Nanobody variants against thiamine phosphate synthase

The target is thiamine phosphate synthase from Bacillota.

Target sequence: MCTCSNPKILVITSRKRFEGEADFLKQIEKIAAAKPFGIVLREKDLPVKEYSELARQVRDICRSADTSLIVHSHPAVARELGIPALHMPLDALGKMSSEERKEFEVLGASCHSVEDVLRAKAFGCDYVTAGHVYATDCKPGLPPRGADFLAEVCGPAAPMPVFALGGLTPARAPEVRRAGAAGFAMMSSAMDAENPEELFRKYSESDSFSEQGMI

Starting nanobody, numbered sequentially along the chain: EVQLVESGGGLVQPGGSLTLSCAASGSISSDGSVAWYRQAPGKKRELVAGILFGVNLKYMDSVKGRFTISRDNAKNSVYLQMNSLRAEDTAVYYCAADGPGRSSFFYNLDYWGQGTLVTVSS

Modelled complex:
């Protein structure tokens, strides 16, 4: 009896890495077909009306692929489009009433400390991202928090899953999992991937065999 | 293809108990998500209880302290223990689970059962 690990990958979008919307949506189609754990539509600079229109198109893609879509920062858009998963900056989540938070089947939050993780749990979050773990070009000048940071937050988070964020590679997957993270969050790797399925497979393969040796 | 078959539904008086079982015809993800949903007549389907990513328990507010979700990976089975049943718990209850190598949010689970009716009535 074999239970192969599913890559627990959250993909965070960045449409600005593309010349236009059509190329972005084609990449979302490829990512959704590779069946990550979920796609977080994080487009911070879009006004709400433009975000809503983009979210509808991404929702339709994700539904066709049976892949989960998570709305970022726009609870009203999530409600309008019938998307039961919401990811919020932690402070914004705290400004929502308990009744508003409970409307969503799934809540996620961005965390950067043990204190953040405890707040996310108190708000009823179902998962968090924790970052940045390693050095990344996406946030130049910010020092990485290291794998020890990830270990520090994963304990208090339990049983709530933590997705590691920042500077991840397949070679780092074993360290991330040993620290207690349930999965991996990524943006540029997935947005730039010619073959998202192959990228996700590399994370799964490294996670499964890394304790025995390096490739 | 994996089939999920719910059982254990029936007629019960208020305050009573039922155990719902969900048997999978093949392997389901040992570290993926499982859930119970219900749908009352004339109402939308709603999440009752779930195990997210194999570890994180979630319950709707109205069932907390009364219902308990569990799973037995060796038996490919998922359970819902329902205690202190109320008339508003009357519904068709559906089991859902991830397939092998998958891990999803509850609303996108791979496999869904046909449902078992629970009626809570005097």
């Amino acid at each position: 009896m074999c239970t192969c690990s599913n890559p627990k990958i959250l993909v965070i979008t960045s449409r600005k890495r593309f010349e236009g919307e059509a190329d972005f949506l084609k990449q979302i189609e490829k990512i959704a077909a590779a069946k990550p754990f979920g796609i977080v539509l994080r487009e911070k600079d879009l006004p709400v009306k433009e975000y809503s229109e983009l979210a509808r198109q991404v929702r339709d893609i994700c539904r066709s692929a049976d892949t989960s879509l998570i709305v970022h920062s726009h609870p009203a858009v999530a409600r309008e489009l019938g998307i039961p998963a919401l990811h919020m900056p932690l402070d914004a989540l705290g400004k929502m009433s308990s009744e508003e938070r409970k409307e969503f089947e799934v809540l996620g939050a961005s965390c950067h400390s043990v204190e953040d993780v405890l707040r996310a749990k108190a708000f009823g979050c179902d998962y968090v991202t924790a970052g940045h773990v390693y050095a990344t070009d996406c946030k130049p000048g910010l020092p990485p928090r290291g794998a020890d940071f990830l270990a520090e937050v994963c304990g208090p988070a339990a049983p709530m899953p933590v997705f590691a964020l920042g500077g991840l590679t397949p070679a780092r997957a074993p360290e991330v999992r040993r620290a207690g993270a349930a999965g991996f969050a990524m943006m540029s790797s997935a947005m730039d991937a010619e073959n998202p399925e192959e990228l996700f497979r590399k994370y799964s393969e490294s996670d499964s065999f890394s304790e025995q040796g390096m490739i | 293809e994996v089939q999920l078959v719910e059982s254990g539904g029936g007629l019960v008086q208020p305050g009573g108990s039922l155990t719902l079982s969900c048997a999978a015809s093949g392997s389901i993800s040992s570290d993926g998500s499982v859930a119970w949903y219900r749908q009352a007549p004339g109402k939308k389907r709603e999440l009752v209880a779930g195990i997210l990513f194999g570890v994180n328990l979630k319950y709707m507010d109205s069932v907390k302290g009364r219902f308990t979700i569990s799973r037995d990976n060796a038996k490919n089975s998922v359970y819902l223990q329902m205690n202190s049943l109320r008339a508003e718990d009357t519904a068709v209850y559906y089991c859902a689970a991830d397939g092998p190598g998958r891990s999803s949010f509850f609303y996108n689970l791979d496999y869904w059962g046909q449902g078992t009716l629970v009626t809570v009535s005097s």

All structures and statements about binding come from computed predictions of the interface, and none has been tested by experiment.

The first mutant, Y107M in the binder's CDR3, leaves predicted affinity about the same. Tyr107 lies against target Ser68, Pro84 and Ala85 and hydrogen-bonds to the backbone of Leu69. Methionine keeps only the contacts with Pro84 and Ala85, which suggests that the hydrogen bond is dispensable. The starting sequence remains the working design.

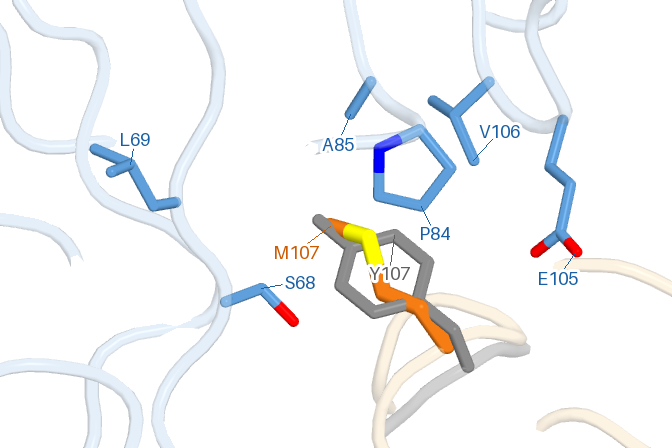
Y107M beside target Ser68, Leu69, Pro84 and Ala85, with the old side chain in gray, the new one in orange and target residues in blue. Dashes in these pictures mark polar contacts in a single prediction; the discussion ignores those that don't recur across predictions.

With G101E, also in CDR3, computed binding holds steady. Glycine hydrogen-bonds through its backbone to target Asn6, whereas glutamate only grazes that residue. New polar links may compensate, as binder Asp31 reaches target Ser5 and binder Arg102 forms a salt bridge with target Asp66. The mutation is not kept.

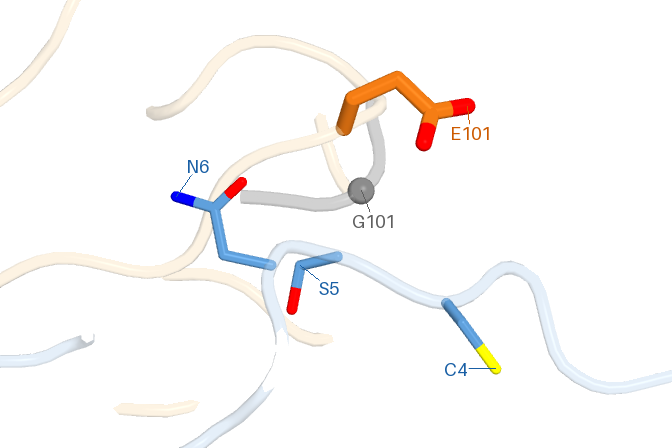
G101E near target Cys4, Ser5 and Asn6.

The CDR3 mutation F106H is predicted to diminish binding and is dropped. Phenylalanine makes only marginal contact with target Glu105, and histidine rests against it more fully, so the contacts do not explain the decline.

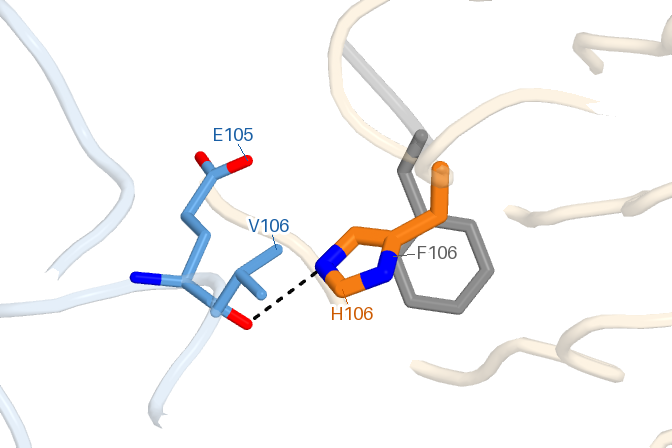
F106H with target Glu105 and Val106.

In CDR2, N56Y sends computed binding sharply up. Asparagine offers a hydrogen bond to the backbone of target Asp126. Tyrosine hydrogen-bonds to Asp126 and the backbone of Cys125, and lies along the target's Asp126, Pro159, Met160 and Pro161. Binder Phe53 also gains contact with target Lys8. Tyrosine probably suits the site because its ring can cover the nonpolar proline and methionine surface while its hydroxyl serves the polar groups alongside. This mutant becomes the working design.

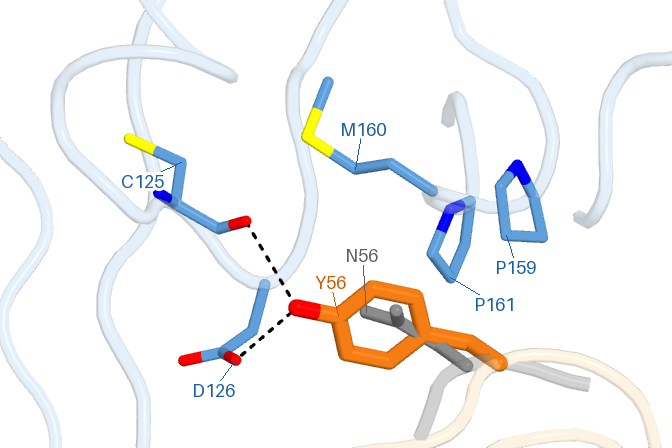
N56Y among target Cys125, Asp126, Pro159, Met160 and Pro161.

Predicted affinity is essentially unchanged by S103T in CDR3. Serine touches target Lys8, while threonine, with its extra methyl group, touches Phe37 instead. The trade appears even, and serine stays.

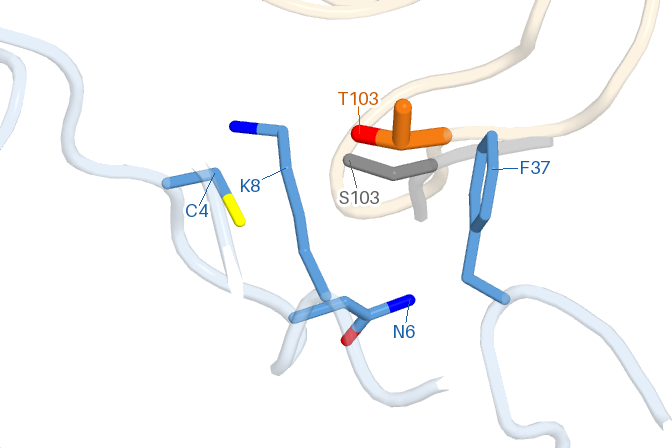
S103T near target Asn6, Lys8 and Phe37.

At the neighbouring position, R102T makes no appreciable difference to computed binding. Arginine hydrogen-bonds to the backbone of target Asp66 but also brings its positive charge close to target Lys35. Threonine has no lasting contact with the target, so losing an attraction and a repulsion together may cancel out. Arg102 is retained.

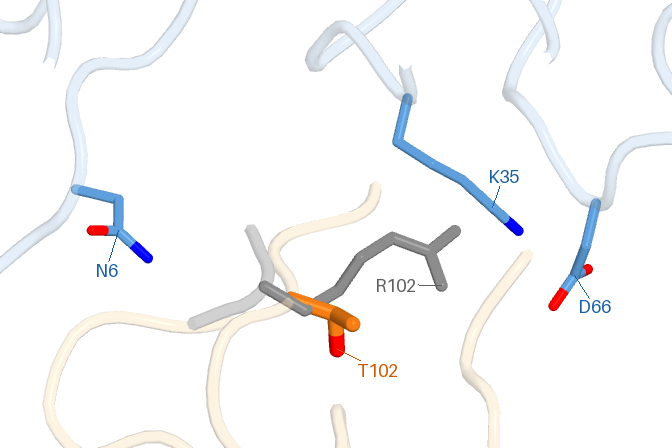
R102T with target Asn6, Lys35 and Asp66.

F53L, in CDR2, is predicted to boost binding. Phenylalanine sits among target Lys8, Phe37, Pro161 and Phe163. Leucine keeps all of these but Phe163, and binder Phe105 picks up target Leu10. A smaller nonpolar side chain may settle more comfortably into this largely hydrophobic patch. F53L joins N56Y in the working design.

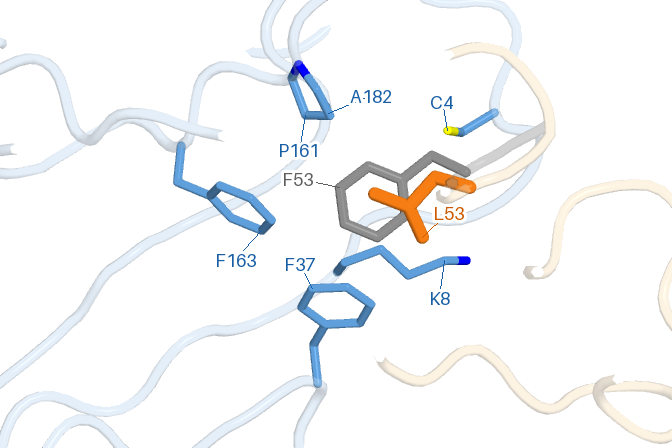
F53L among target Lys8, Phe37, Pro161 and Phe163.

When the same position takes L53W, predicted affinity is much lower. Tryptophan retains leucine's partners and adds target Tyr127 and Phe163. Elsewhere, however, binder Asp31 loses its salt bridge to target Lys8, and binder Phe105 and Tyr107 part from target Leu10 and Ala85, respectively. The bulky ring seems to win its own contacts at its neighbours' expense, and leucine stays.

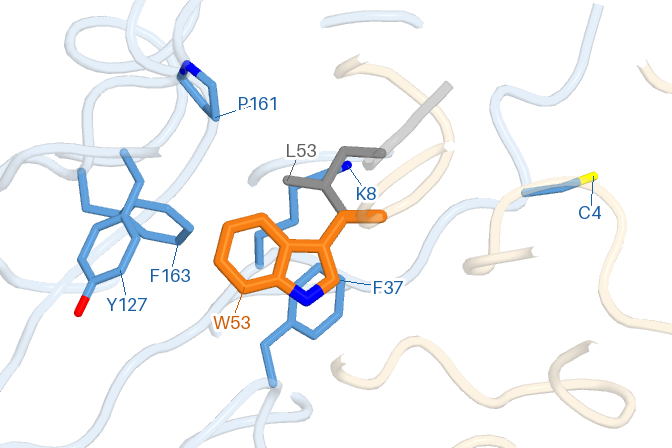
L53W with target Lys8, Phe37, Tyr127, Pro161 and Phe163.

Computed binding goes steeply down with F105R in CDR3. Phenylalanine occupies a hydrophobic site formed by target Leu10, Phe37, Ile70, Val106 and Tyr127. Arginine gives up all of these for a salt bridge with target Asp66. Binder Ser104 and Phe106 take over some of the vacated surface, but apparently neither this nor the charge pair replaces a nonpolar side chain in the site. The mutant is set aside.

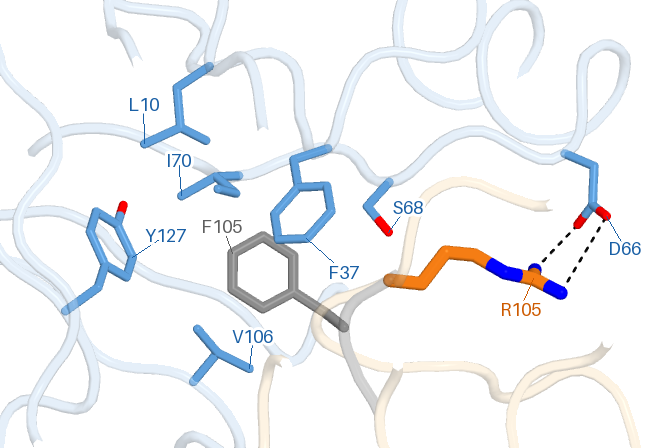
F105R with target Leu10, Phe37, Asp66, Ile70, Val106 and Tyr127.

S103T, now made in the presence of Leu53, again leaves predicted affinity level. Here serine touches both Lys8 and Phe37 of the target, and threonine keeps only Phe37. The contact between this position and Lys8 seems to matter little, and the mutation is not adopted.

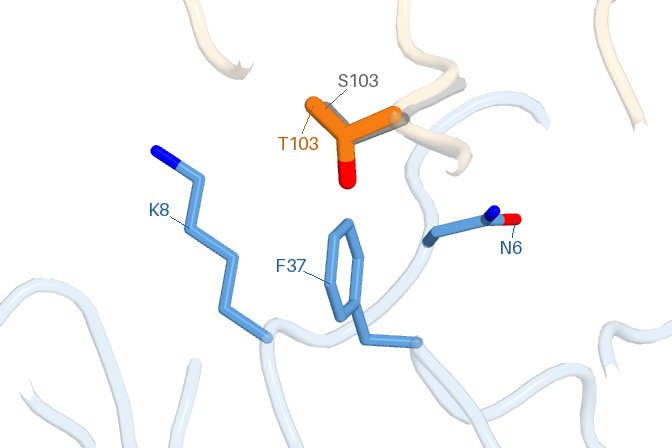
S103T in the Leu53 background, beside target Asn6, Lys8 and Phe37.

Y56I in CDR2 is predicted to diminish binding greatly. Isoleucine still covers target Pro159, Met160 and Pro161, but its side chain cannot hydrogen-bond, and the links to Cys125 and Asp126 disappear. The binder's framework is affected too, with Tyr37 losing its close packing against target Glu105, and Asp61 against target Lys102. Nonpolar contact alone appears insufficient at position 56, which remains tyrosine.

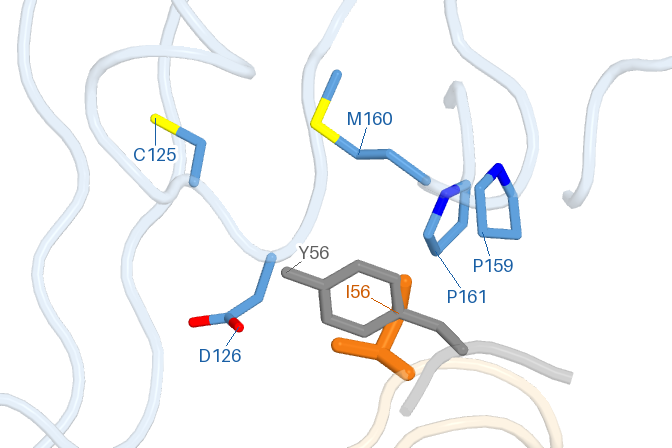
Y56I beside target Cys125, Asp126, Pro159, Met160 and Pro161.

With S103V in CDR3, computed binding scarcely moves. Valine preserves serine's contacts with target Lys8 and Phe37, and its backbone adds a hydrogen bond to target Asn6. That bond brings no evident benefit, and the working design is unchanged.

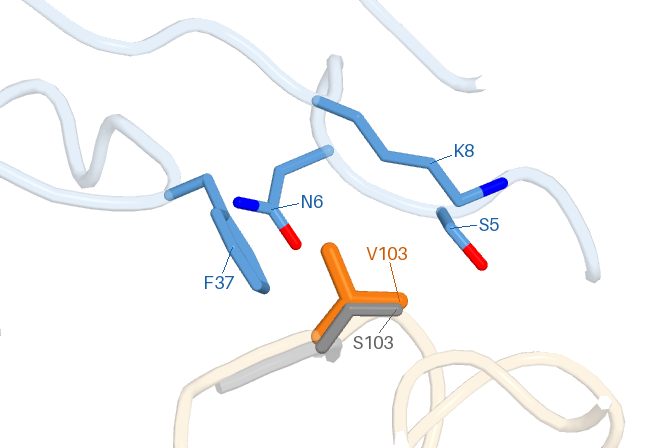
S103V near target Asn6, Lys8 and Phe37.

One residue along, S104M gives lower predicted affinity and is rejected. Serine only brushes target Phe37, and methionine makes similarly faint contact with Phe37, Asp66 and Ser68. Meanwhile binder Ser103 separates from target Phe37, and binder Tyr107 from target Val106. The longer side chain may disturb the loop without finding a firm seat of its own.

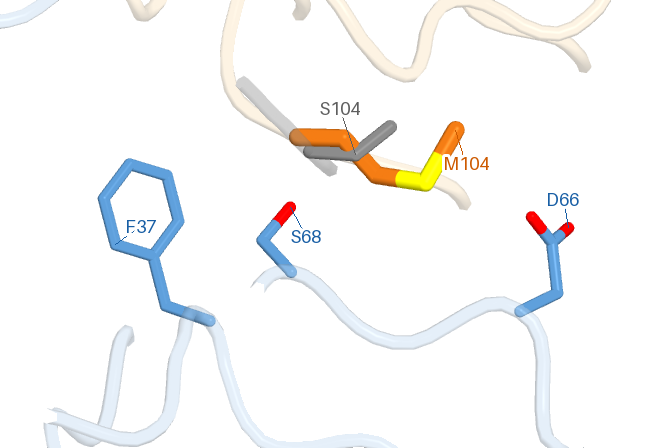
S104M with target Phe37, Asp66 and Ser68.

F105L in CDR3 makes computed binding go up. Leucine keeps phenylalanine's contacts with target Phe37, Ile70 and Val106, gives up Leu10 and Tyr127, and adds Ser68. Around it, binder Leu52, Leu53 and Phe106 gain contact with target Phe37, Phe163 and Val106, respectively, although binder Ser103 and Tyr107 lose some packing. A compact hydrophobic residue plausibly fills the site while letting its nonpolar neighbours draw closer. The mutation is carried forward with N56Y and F53L.

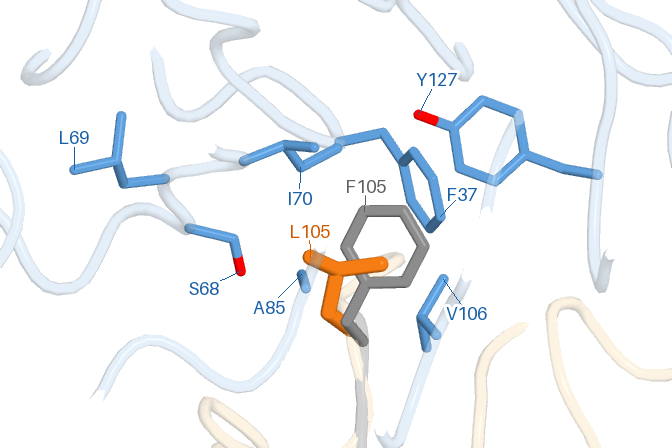
F105L among target Phe37, Ser68, Ile70, Val106 and Tyr127.

In CDR1, D31E has little effect on predicted affinity. Either acidic residue forms the salt bridge with target Lys8. The longer glutamate also approaches the like charge of target Glu211, while binder Gly101 gains a backbone hydrogen bond with target Asn6. These changes may offset each other, and aspartate is kept.

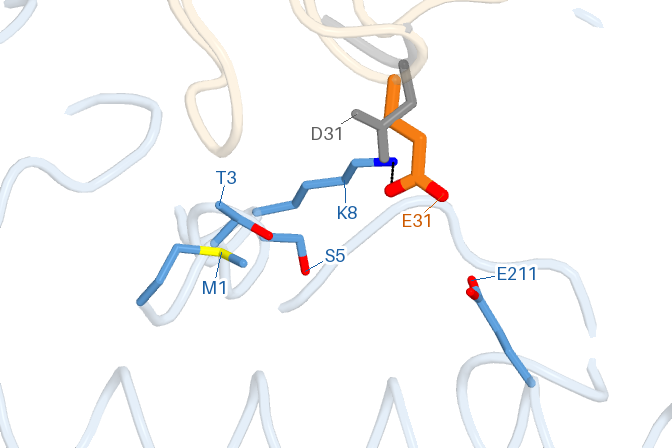
D31E with target Lys8 and Glu211.

The CDR3 mutation S103F is predicted neither to boost nor to diminish binding. Phenylalanine maintains the contact with target Lys8 and extends to Asn6, while the salt bridge from binder Asp31 to Lys8 is lost. Position 103 appears to tolerate even a large side chain without profiting from it, so serine remains.

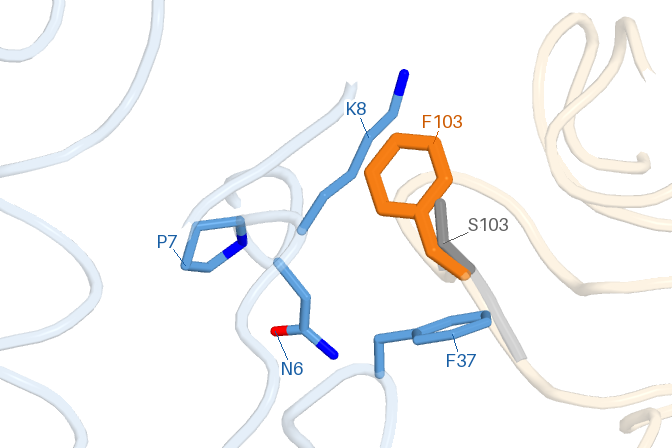
S103F near target Asn6, Pro7, Lys8 and Phe37.

Y56I, repeated on the working design that carries Leu105, drives computed binding far down. This time the nanobody sits differently on the target. Isoleucine touches target Phe37 and Asp126, with none of tyrosine's hydrogen bonds or its hold on Pro159, Met160 and Pro161. Binder Asp31 and Leu53 find new hydrogen bonds around target Asn6 and Lys8, but framework residues Tyr37 and Leu47 lose target Glu105. Tyr56 may therefore help to position the whole binder, and it is retained.

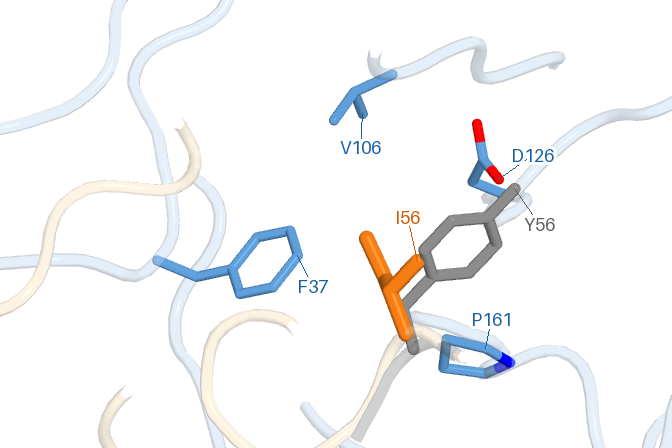
Y56I near target Phe37, Val106, Asp126 and Pro161, with the earlier binder superimposed on the new pose.

Predicted affinity is far lower with L105Y in CDR3. Tyrosine touches all of leucine's partners and target Tyr127 as well. Although binder Lys58 and Arg102 gain hydrogen bonds, Tyr56 loses its bond to target Asp126, and binder Phe106 and Tyr107 come away from target Val106 and Ser68, respectively. A larger ring bearing a polar hydroxyl probably fits this hydrophobic site poorly and displaces its surroundings. Leucine stays.

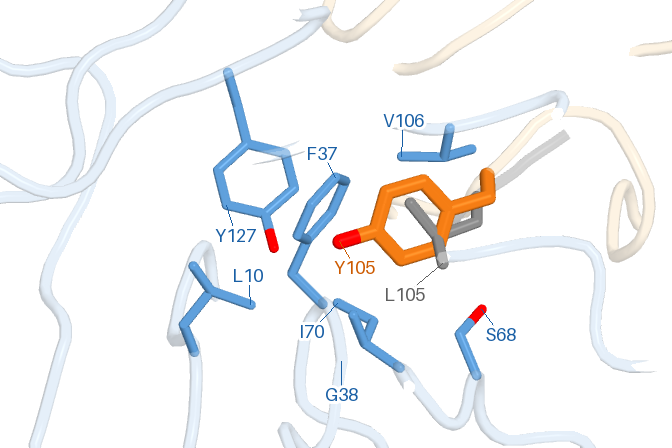
L105Y among target Phe37, Ser68, Ile70, Val106 and Tyr127.

The best design of the series is F53L+N56Y+F105L, with a confidently modelled interface and much higher predicted affinity than the starting nanobody.

Its sequence: EVQLVESGGGLVQPGGSLTLSCAASGSISSDGSVAWYRQAPGKKRELVAGILLGVYLKYMDSVKGRFTISRDNAKNSVYLQMNSLRAEDTAVYYCAADGPGRSSLFYNLDYWGQGTLVTVSS

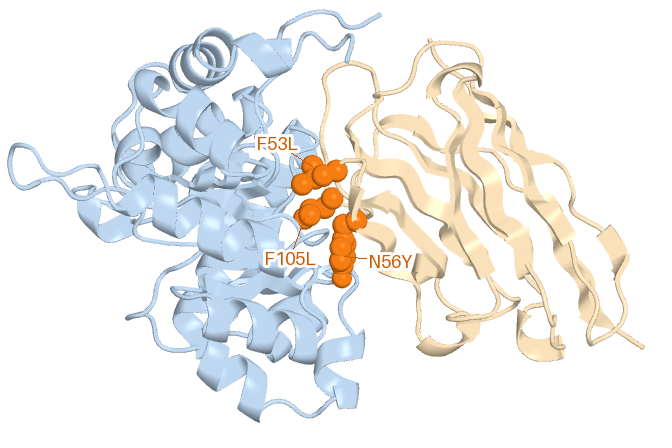
The whole complex, with the target in pale blue, the binder in pale orange and the side chains of F53L+N56Y+F105L as orange spheres.

Against this target, the predictions favor an interface carried by binder positions 53, 56 and 105. Position 56 does best with tyrosine, which both covers the target's Pro159 to Pro161 stretch and hydrogen-bonds to Cys125 and Asp126; asparagine and isoleucine each supply only part of that chemistry. Positions 53 and 105, which meet the hydrophobic surface around target Phe37, do best with leucine, ahead of aromatic residues even where these reach more of the target. Supporting contacts run from binder Asp31, Lys58 and Asp61 to the opposite charges of target Lys8, Asp126 and Lys102, and from binder Tyr37 and Leu47 to target Glu105, though their individual worth is largely untested.

The substitutions tried at binder positions 31, 101, 102, 103 and 107 leave computed binding about where it is. The predictions argue most strongly against tryptophan at 53, isoleucine at 56, and arginine or tyrosine at 105, and also against methionine at 104 and histidine at 106. They favor side chains that match the local polarity of the target and leave room for their neighbours to make contact.